Mutating an antibody Fv against a ribbon-helix-helix protein

Our target is a ribbon-helix-helix domain-containing protein from Hyphomicrobiales: MNAPGRLRKHSVSIRGHATSYTLEDPFFELIEEIADTREMSVASLIAEIDSRRDRSINLSSALRLHVLDWLKSRLPQG

We start from this antibody Fv, numbered sequentially along each chain, with H: and L: marking heavy- and light-chain residues and target residues left unprefixed: VH: QVQLVQSGAEVKKPGSSVKVSCKASGYTFSRKVISWVRQAPGQGLEWMGRIYPKSGETNYAQKFQGRVTITADKSTSTAYMELSSLRSEDTAVYYCARENAVLRFTWFLLYWGQGTTVTVSS VL: QSVLTQPPSASGTPGQRVTISCSGSSSNIGRYKVNWYQQLPGTAPKLLIYDNKNRRRGVPDRFSGSKSGTSASLAISGLQSEDEADYYCAAYDNSLDAWVFGGGIKLTVL

Folding the sequences together gives this model.
């Protein structure tokens, strides 16, 4: 994959409040993959991550860290 | 809603070929892998192979290498499985199923088609 | 013979706990995550458990999966008549470069 490091701005409504975040396309695609796996909307997944995040970490960072943790949990054990 | 709809039942003679279709909807077809799994009467599940429609890359189970061809048509969101040189033991229900995973070793079959019965008899 | 070994059948009575086993090797279960599929009579299989222990959305918490070494187990507590089905374990196999399934186990609810 070419390195599409461009941040894209996204908006989501969380409990009636518009919230924005930025993610590179590969990270957003993995957020979509997680939501697909859990059979939930991307908005619902983001709301869940937002509700659980360490408040010292902004939403964009929390999403990237969530993707990292998800990938690590999927690695084979050997 | 993700849906996989397969072509209808087929009756084939030994030595012929069959091509089963699997039309996908409810997601971006090119971005998810389709696997094919078969089940002979009274038997278990047997993975046949897979295709990533974006690239056209395929992987086949060793047992079917040389007899199976899996293709995808992105314009119609349809995957195809063709099995050649049919034998009576190829009588089975053939399923398409969509994988969920980015990592190749962690995939599982999240959504399944309804199955296509292929009967091979003389 | 299946690459993953399951007993051909199991049975239980409503309300009881039953455990369904799946035996593999270091080339599959010993290295990779195990998934479980339920197949009701006359229907396509459906995913039940993924990545050893994660329930698919809508799967009751009385279903649980676990893995130890080269073996995996599916436990069903509070057994119900609708749990009567065939159950398949599945994993990737490194030596075959392929998905492999267990032979399936027919669960009867008496």
């Amino acid at each position: 994959m070419n390195a599409p490091g461009r941040l894209r701005k996204h908006s989501v409504s969380i409990r009636g409040h518009a919230t924005s975040y930025t993610l590179e396309d590969p990270f957003f695609e993995l957020i979509e993959e997680i939501a697909d796996t859990r059979e939930m909307s991307v908005a619902s997944l983001i709301a869940e991550i937002d509700s659980r995040r360490d408040r010292s970490i902004n939403l964009s960072s929390a999403l990237r860290l969530h993707v990292l943790d998800w990938l690590k949990s999927r690695l084979p054990q050997g | 809603q993700v849906q996989l709809v397969q072509s209808g039942a087929e009756v084939k003679k030994p030595g012929s070929s069959v091509k089963v279709s699997c039309k996908a909807s409810g997601y971006t077809f090119s971005r998810k892998v389709i696997s094919w799994v078969r089940q002979a009467p009274g038997q278990g599940l047997e993975w046949m192979g897979r295709i990533y429609p974006k690239s056209g890359e395929t992987n086949y189970a060793q047992k079917f290498q040389g007899r199976v061809t899996i293709t995808a048509d992105k314009s119609t969101s349809t995957a195809y499985m063709e099995l050649s040189s049919l034998r009576s033991e190829d009588t089975a229900v053939y399923y398409c199923a969509r994988e969920n995973a980015v990592l190749r070793f962690t995939w599982f079959l999240l959504y399944w088609g309804q199955g296509t019965t292929v009967t091979v008899s003389s | 013979q299946s690459v993953l070994t399951q007993p051909p059948s199991a049975s239980g009575t409503p309300g009881q706990r039953v455990t369904i086993s799946c035996s593999g090797s270091s080339s599959n279960i010993g290295r990779y995550k195990v998934n479980w599929y339920q197949q009701l009579p006359g229907t396509a299989p459906k995913l039940l458990i993924y990545d050893n222990k994660n329930r698919r959305r809508g799967v009751p918490d009385r279903f649980s999966g676990s893995k130890s070494g080269t073996s995996a187990s599916l436990a069903i507590s509070g057994l119900q008549s609708e749990d009567e089905a065939d159950y398949y374990c599945a994993a990737y196999d490194n030596s075959l470069d392929a998905w492999v399934f267990g032979g399936g186990i027919k669960l009867t609810v008496l």

None of these binders has been made or tested; the structures and binding effects are all predictions.

The first candidate combines H:Leu103Ser with L:Lys33Phe, and the predicted complex stays about as strong as before. H:Leu103 has no lasting contact with the target, and neither does the serine. The lysine's hydrogen bond to the backbone of Ser73 gives way to a ring resting against Ser73 and Arg74, while H:Thr106 loses its backbone hydrogen bond to Arg74. Packing may roughly repay the lost bonds. The starting design remains our template, the best so far, on which we build the next candidate.

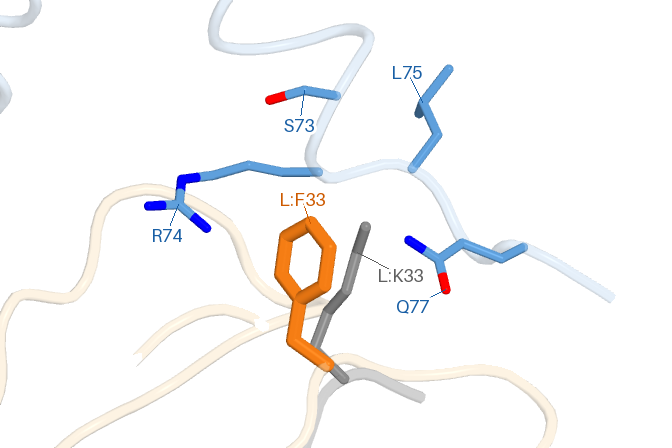
L:Lys33Phe is shown with the old side chain in gray, the new one in orange, and target residues Ser73, Arg74, Leu75 and Gln77 in blue. These views use one predicted model apiece and draw its polar contacts as dashes; the discussion ignores those that don't recur across predictions.

Within the binder, the L:Lys33Asp mutation decreases predicted affinity. We might expect an acid to suit nearby Arg74, but this variant cannot be placed reliably on the target, so we cannot tell what, if anything, replaces the lysine's bond to Ser73.

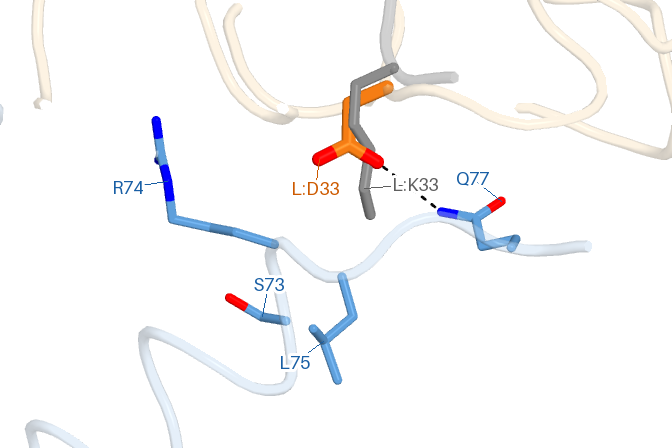
L:Lys33Asp is shown beside the target's Ser73, Arg74, Leu75 and Gln77.

Against the template, the variant with H:Thr106Tyr and L:Lys33Leu roughly ties on predicted affinity. The tyrosine, in CDR-H3, still lies against Arg74, hydrogen-bonds to its backbone and also reaches Pro76. The leucine, in CDR-L1, exchanges the Ser73 bond for packing against Arg74. The added contact brings no clear advantage, and the template stands.

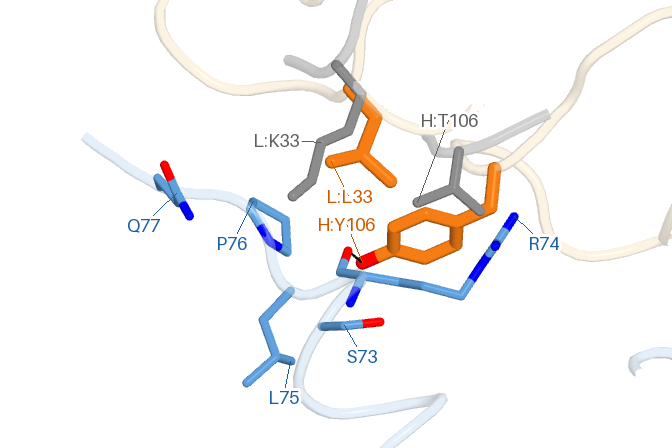
H:Thr106Tyr and L:Lys33Leu appear along the target stretch from Ser73 to Gln77.

For H:Phe108Asp with H:Leu110Arg, predicted binding moves in no clear direction. The aspartate gives up the phenylalanine's contact with Thr37. Where the leucine leans on Asp36, the arginine meets Thr37, bonds to its backbone and forms a salt bridge with Glu39. Gains and losses may cancel, and we keep neither mutation.

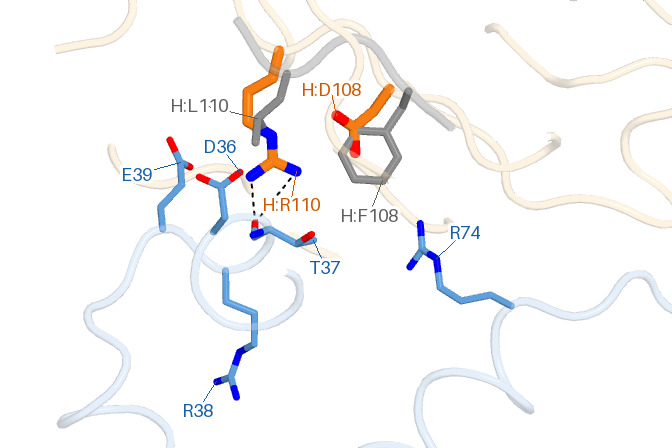
H:Leu110Arg and H:Phe108Asp appear with target residues Asp36 to Glu39 and Arg74.

The variant with H:Arg98Gln and H:Leu110Ile shows reduced predicted binding. In the template, both positions engage Asp36, the arginine through a salt bridge and the leucine through packing. Removing the positive charge is a plausible cost, but there are two mutations and no trustworthy bound structure to inspect.

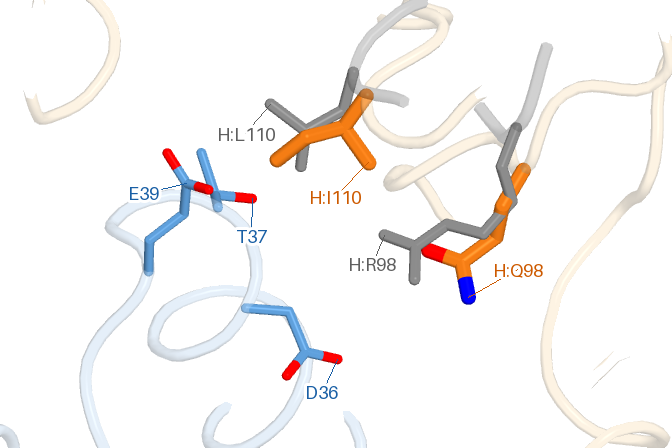
H:Leu110Ile and H:Arg98Gln are drawn with the target's Asp36, Thr37 and Glu39.

With H:Arg31Asp and L:Gly30Thr, the modelled complex holds about as well as before. The salt bridge from CDR-H1 to Glu32 disappears, the threonine only grazes Gln77, as the glycine does, and H:Tyr111 gains contact with Glu39. We keep the template, but tolerance of a charge reversal suggests that the Glu32 bridge is dispensable.

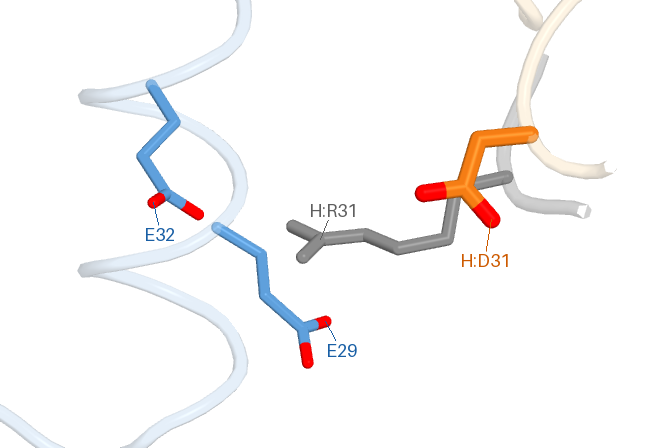
H:Arg31Asp is shown near target residues Glu29 and Glu32.

Within CDR-H3, H:Ala101Ser leaves predicted affinity essentially unaltered. The added hydroxyl turns a glancing contact with Glu33 into a hydrogen bond. Polar groups must give up water to pair with each other, which may explain why the bond earns so little. The alanine stays.

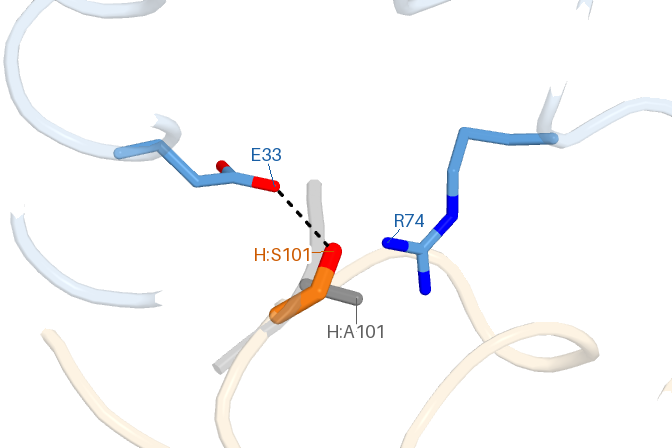
H:Ala101Ser appears with the target's Glu33 and Arg74.

Against the template, the variant with H:Tyr111Phe and L:Asp51Tyr loses on predicted affinity. One mutation removes the hydroxyl that bonds to Glu39, and the other removes the CDR-L2 carboxylate that pairs with Arg74. Either loss could matter, and the variant's placement is too uncertain to say more.

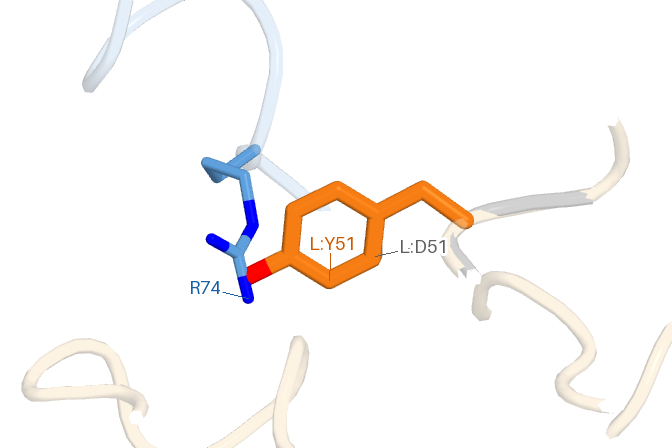
L:Asp51Tyr is shown by target Arg74, with the variant laid onto the template's pose.

For H:Leu110Met with L:Lys33Leu, the direction of predicted binding is upward. The longer, flexible methionine trades contact with Asp36 for Thr37 and Glu39, while the light-chain leucine again swaps the Ser73 bond for packing against Arg74. Both plausibly exploit the carbon portions of polar side chains. The earlier tie involving L:Lys33Leu had a different partner mutation, so we cannot divide the credit. This pair enters the template.

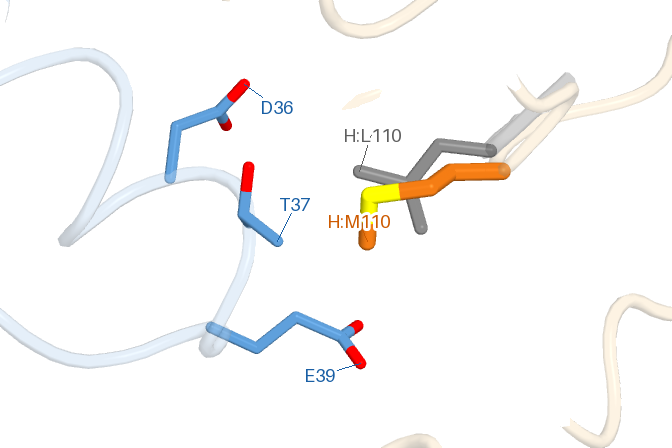
H:Leu110Met is drawn with target residues Asp36, Thr37 and Glu39.

The variant with L:Tyr32Met and L:Tyr50Lys shows weaker computed binding. The methionine preserves contact with Pro76. The lysine, at a framework position, replaces ring packing against Thr37 with a bond to its backbone and a salt bridge to Glu39. Elsewhere, gains include a bridge from H:Lys54 to Glu29, but H:Met110 leaves Thr37, L:Arg56 loses packing against Glu39 and H:Thr106 loses a bond to Arg74. New charge pairs apparently fail to cover the losses.

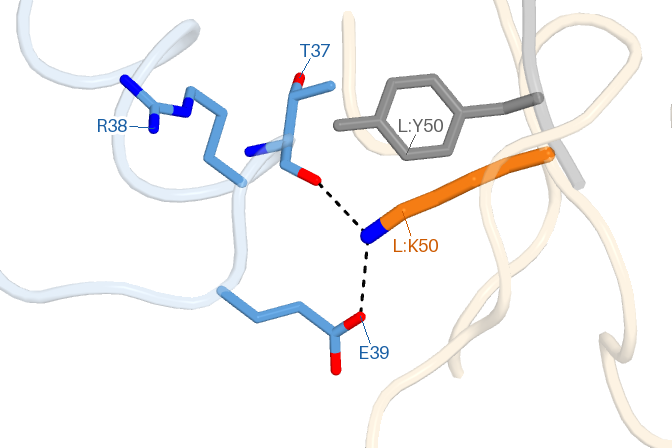
L:Tyr50Lys appears beside the target's Thr37, Arg38 and Glu39.

Owing to H:Val102Tyr and H:Phe105Asp, the predicted complex weakens sharply. In the template, the valine just brushes Glu33 and the phenylalanine rests on Pro76. A bulky tyrosine might crowd the target helix, and aspartate is a poor partner for a proline ring, but without a dependable structure these remain guesses.

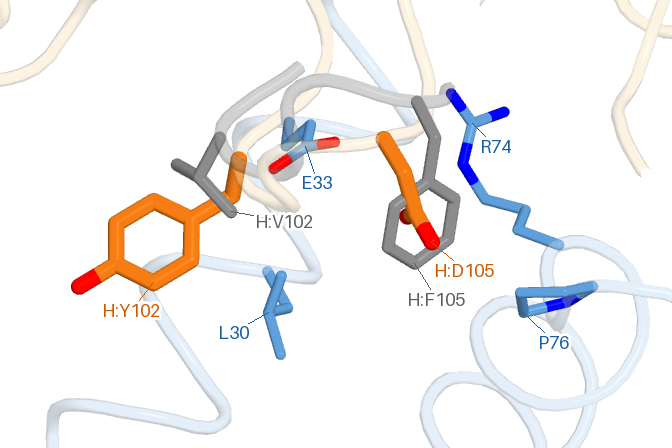
H:Val102Tyr and H:Phe105Asp are shown with target residues Leu30, Glu33, Arg74 and Pro76.

Within the binder, H:Phe108Leu increases predicted affinity. The phenylalanine sits against Thr37, whereas the smaller leucine hardly reaches it, and H:Thr106 loses its hydrogen bonds to Arg74. The contacts therefore do not explain the gain. Still, this mutation stands alone, so it gets the credit and joins the template.

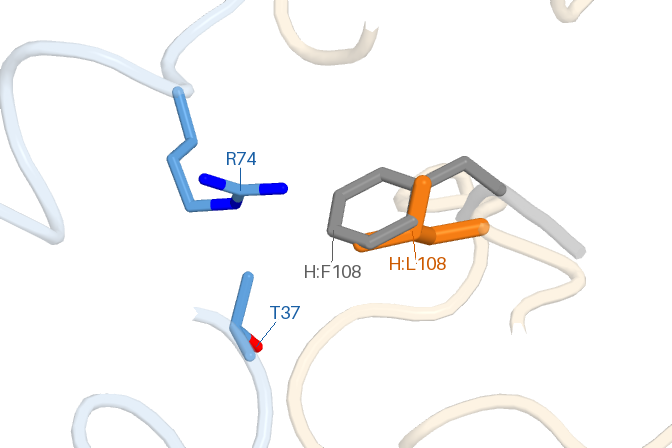
H:Phe108Leu is drawn with the target's Thr37 and Arg74.

Against this template, the variant with H:Arg98His and L:Arg31Val loses on modelled affinity. Histidine, shorter and mostly neutral, drops the salt bridge to Asp36. Valine keeps the backbone-to-backbone bond with Gln77 and lies against that residue, but lacks the arginine's additional bond to it. H:Asn100 gains a bond to the backbone of Glu33, apparently too little to compensate.

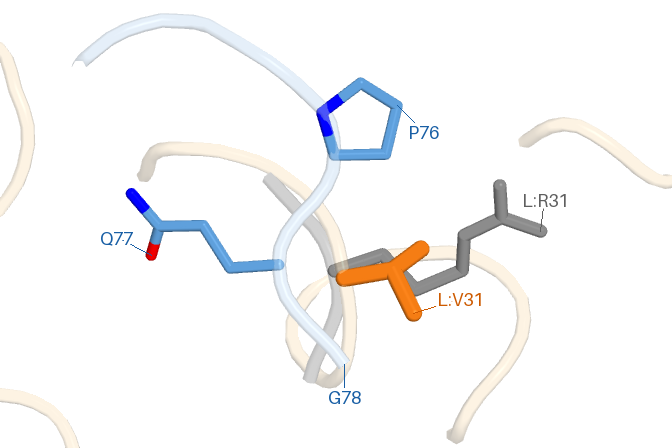
L:Arg31Val appears alongside target residues Pro76, Gln77 and Gly78.

For H:Thr106Arg with L:Trp99Leu, predicted binding moves upward. Where the threonine simply touches Arg74, the arginine forms a salt bridge with Glu33, hydrogen-bonds to Thr37 and lies against Thr37 and Trp70. Its length and charged tip seem to suit this site despite the nearby positive charge of Arg74. H:Phe105 leaves Pro76, but L:Arg31 takes up contact there, H:Leu103 meets Trp70 and L:Asp51 gains packing against Arg74. Neither L:Trp99 nor its replacement steadily touches the target, though an indirect effect is possible. We carry both mutations forward.

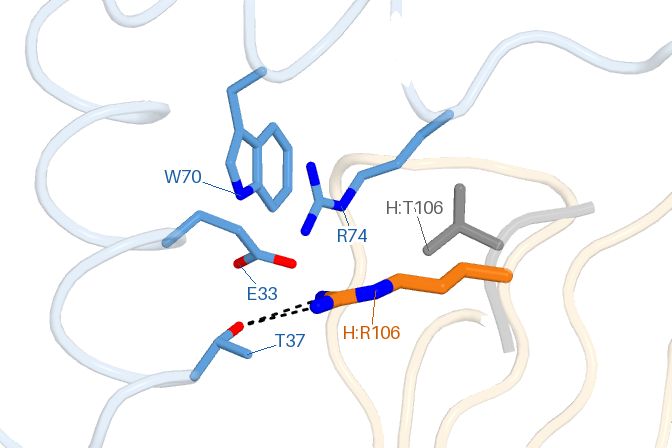
H:Thr106Arg is shown among the target's Glu33, Thr37, Trp70 and Arg74.

The H:Arg98Phe variant shows reduced predicted binding. The ring finds no lasting partner, the Asp36 salt bridge goes, and H:Lys32 also loses a bridge to Glu33, although H:Phe105 returns to Pro76. This single mutation supports what the glutamine and histidine candidates suggest: a long, positive side chain is favored opposite Asp36.

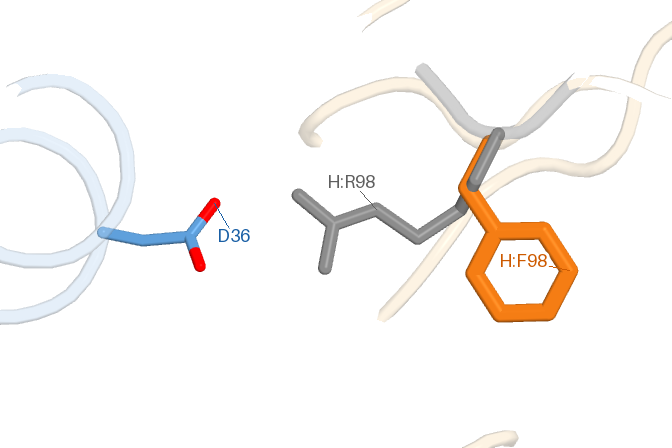
H:Arg98Phe is drawn with target Asp36.

Owing to H:Phe105Leu and L:Tyr32Ile, the modelled complex weakens greatly. The leucine gains a backbone hydrogen bond to Arg74 where the phenylalanine has no stable contact, but the isoleucine loses the tyrosine's hold on Pro76. Although H:Leu103 reaches Leu30, both it and L:Asp51 lose packing against Arg74, and H:Val102 loses it against Glu33. This widespread loosening may explain the drop, without telling us which mutation causes it.

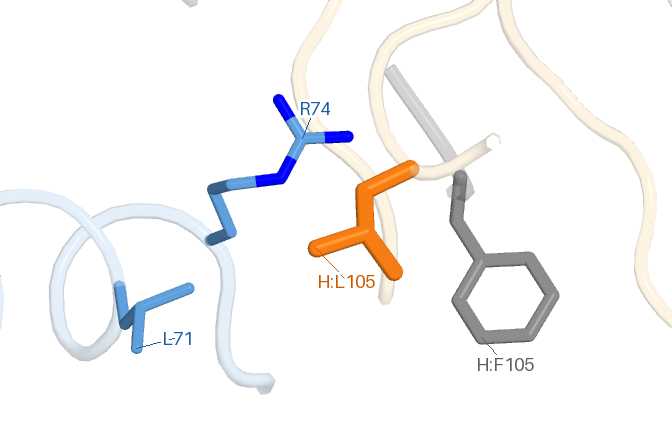
H:Phe105Leu appears near target Leu71 and Arg74, with the template laid onto the variant's pose.

Within CDR-H3, H:Asn100Pro decreases predicted affinity. The asparagine nestles against Glu33 and hydrogen-bonds to both Glu33 and Thr37, whereas proline only skims Glu33. Proline cannot donate a hydrogen bond and also constrains the loop, and a new bond from H:Tyr111 to Glu39 seems insufficient to offset this.

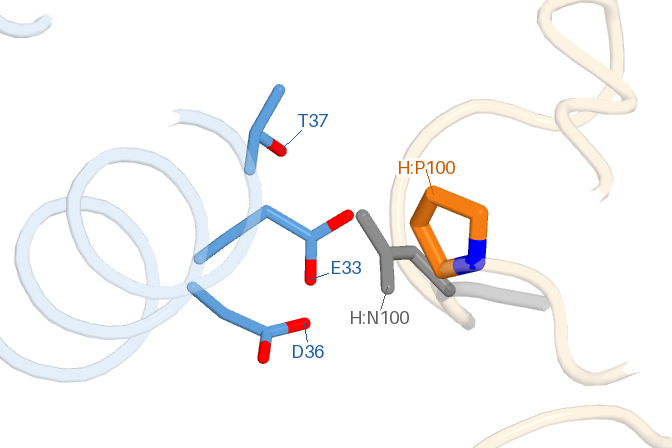
H:Asn100Pro is shown with the target's Glu33, Asp36 and Thr37.

Against the template, the variant with L:Arg31Leu and L:Asp51Glu loses heavily on predicted affinity. The leucine retains Pro76 contact and the backbone-to-backbone bond with Gln77, but gives up the arginine's packing and additional bond at Gln77. The longer glutamate still forms a salt bridge with Arg74 but no longer fits snugly against it. Fit may matter beyond charge, although these modest changes do not fully explain so large a loss.

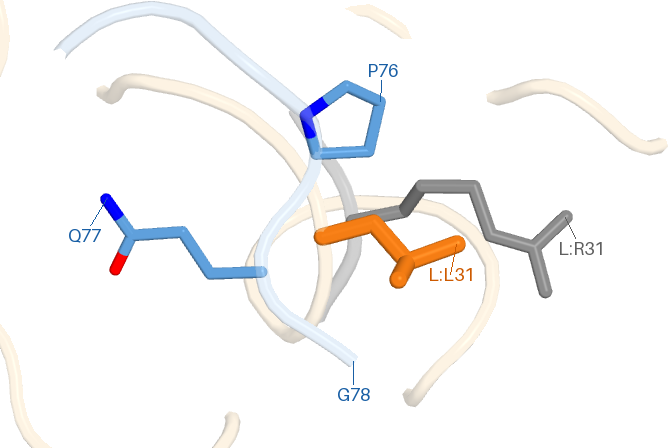
L:Arg31Leu is drawn beside target residues Pro76, Gln77 and Gly78.

The best design overall carries H:Thr106Arg, H:Phe108Leu, H:Leu110Met, L:Lys33Leu and L:Trp99Leu. It is predicted to bind far better than the start, with moderate confidence in the modelled interface.

Here is its sequence: VH: QVQLVQSGAEVKKPGSSVKVSCKASGYTFSRKVISWVRQAPGQGLEWMGRIYPKSGETNYAQKFQGRVTITADKSTSTAYMELSSLRSEDTAVYYCARENAVLRFRWLLMYWGQGTTVTVSS VL: QSVLTQPPSASGTPGQRVTISCSGSSSNIGRYLVNWYQQLPGTAPKLLIYDNKNRRRGVPDRFSGSKSGTSASLAISGLQSEDEADYYCAAYDNSLDALVFGGGIKLTVL

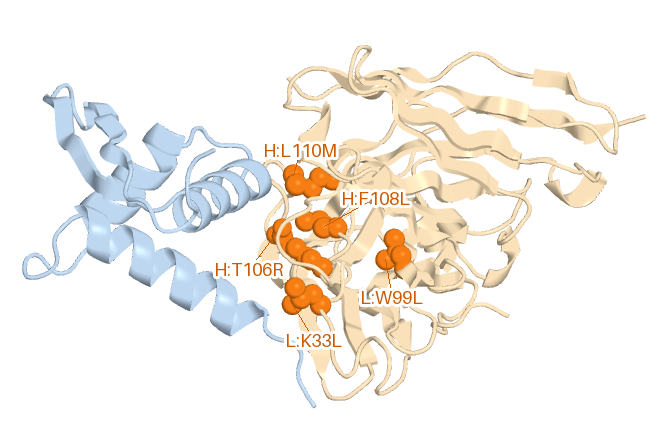
The whole final complex shows the target in pale blue, the binder in pale orange and the side chains that differ from the start as orange spheres.

So what does this target want? Along its acidic stretch, the predictions favor positive charges and hydrogen-bond donors in particular places: H:Arg98 opposite Asp36, H:Lys32 between Glu33 and Asp36, and H:Asn100 and H:Arg106 at Glu33 and Thr37. L:Arg56 and L:Arg57 attend to Glu39. Around Thr37, they favor flexible H:Met110, aromatic L:Tyr50 and H:Leu108 in place of phenylalanine.

Toward the target's C-terminus, the predictions favor close packing: L:Leu33 and the short acid L:Asp51 against Arg74, the ring of L:Tyr32 on Pro76, and L:Arg31 bonding along Gln77. Single mutations support H:Arg98, H:Asn100 and H:Leu108; the other preferences rest on paired mutations or modelled contacts alone.

The predictions argue against removing the charge of H:Arg98, replacing H:Asn100 with proline, or putting aspartate where L:Leu33 sits. They also disfavor H:Val102Tyr with H:Phe105Asp, and every tried pair that disturbs L:Arg31, L:Tyr32 or L:Asp51. An extra hydrogen bond or salt bridge is no guarantee here: the favored designs pair the target's charges while keeping the packing around them.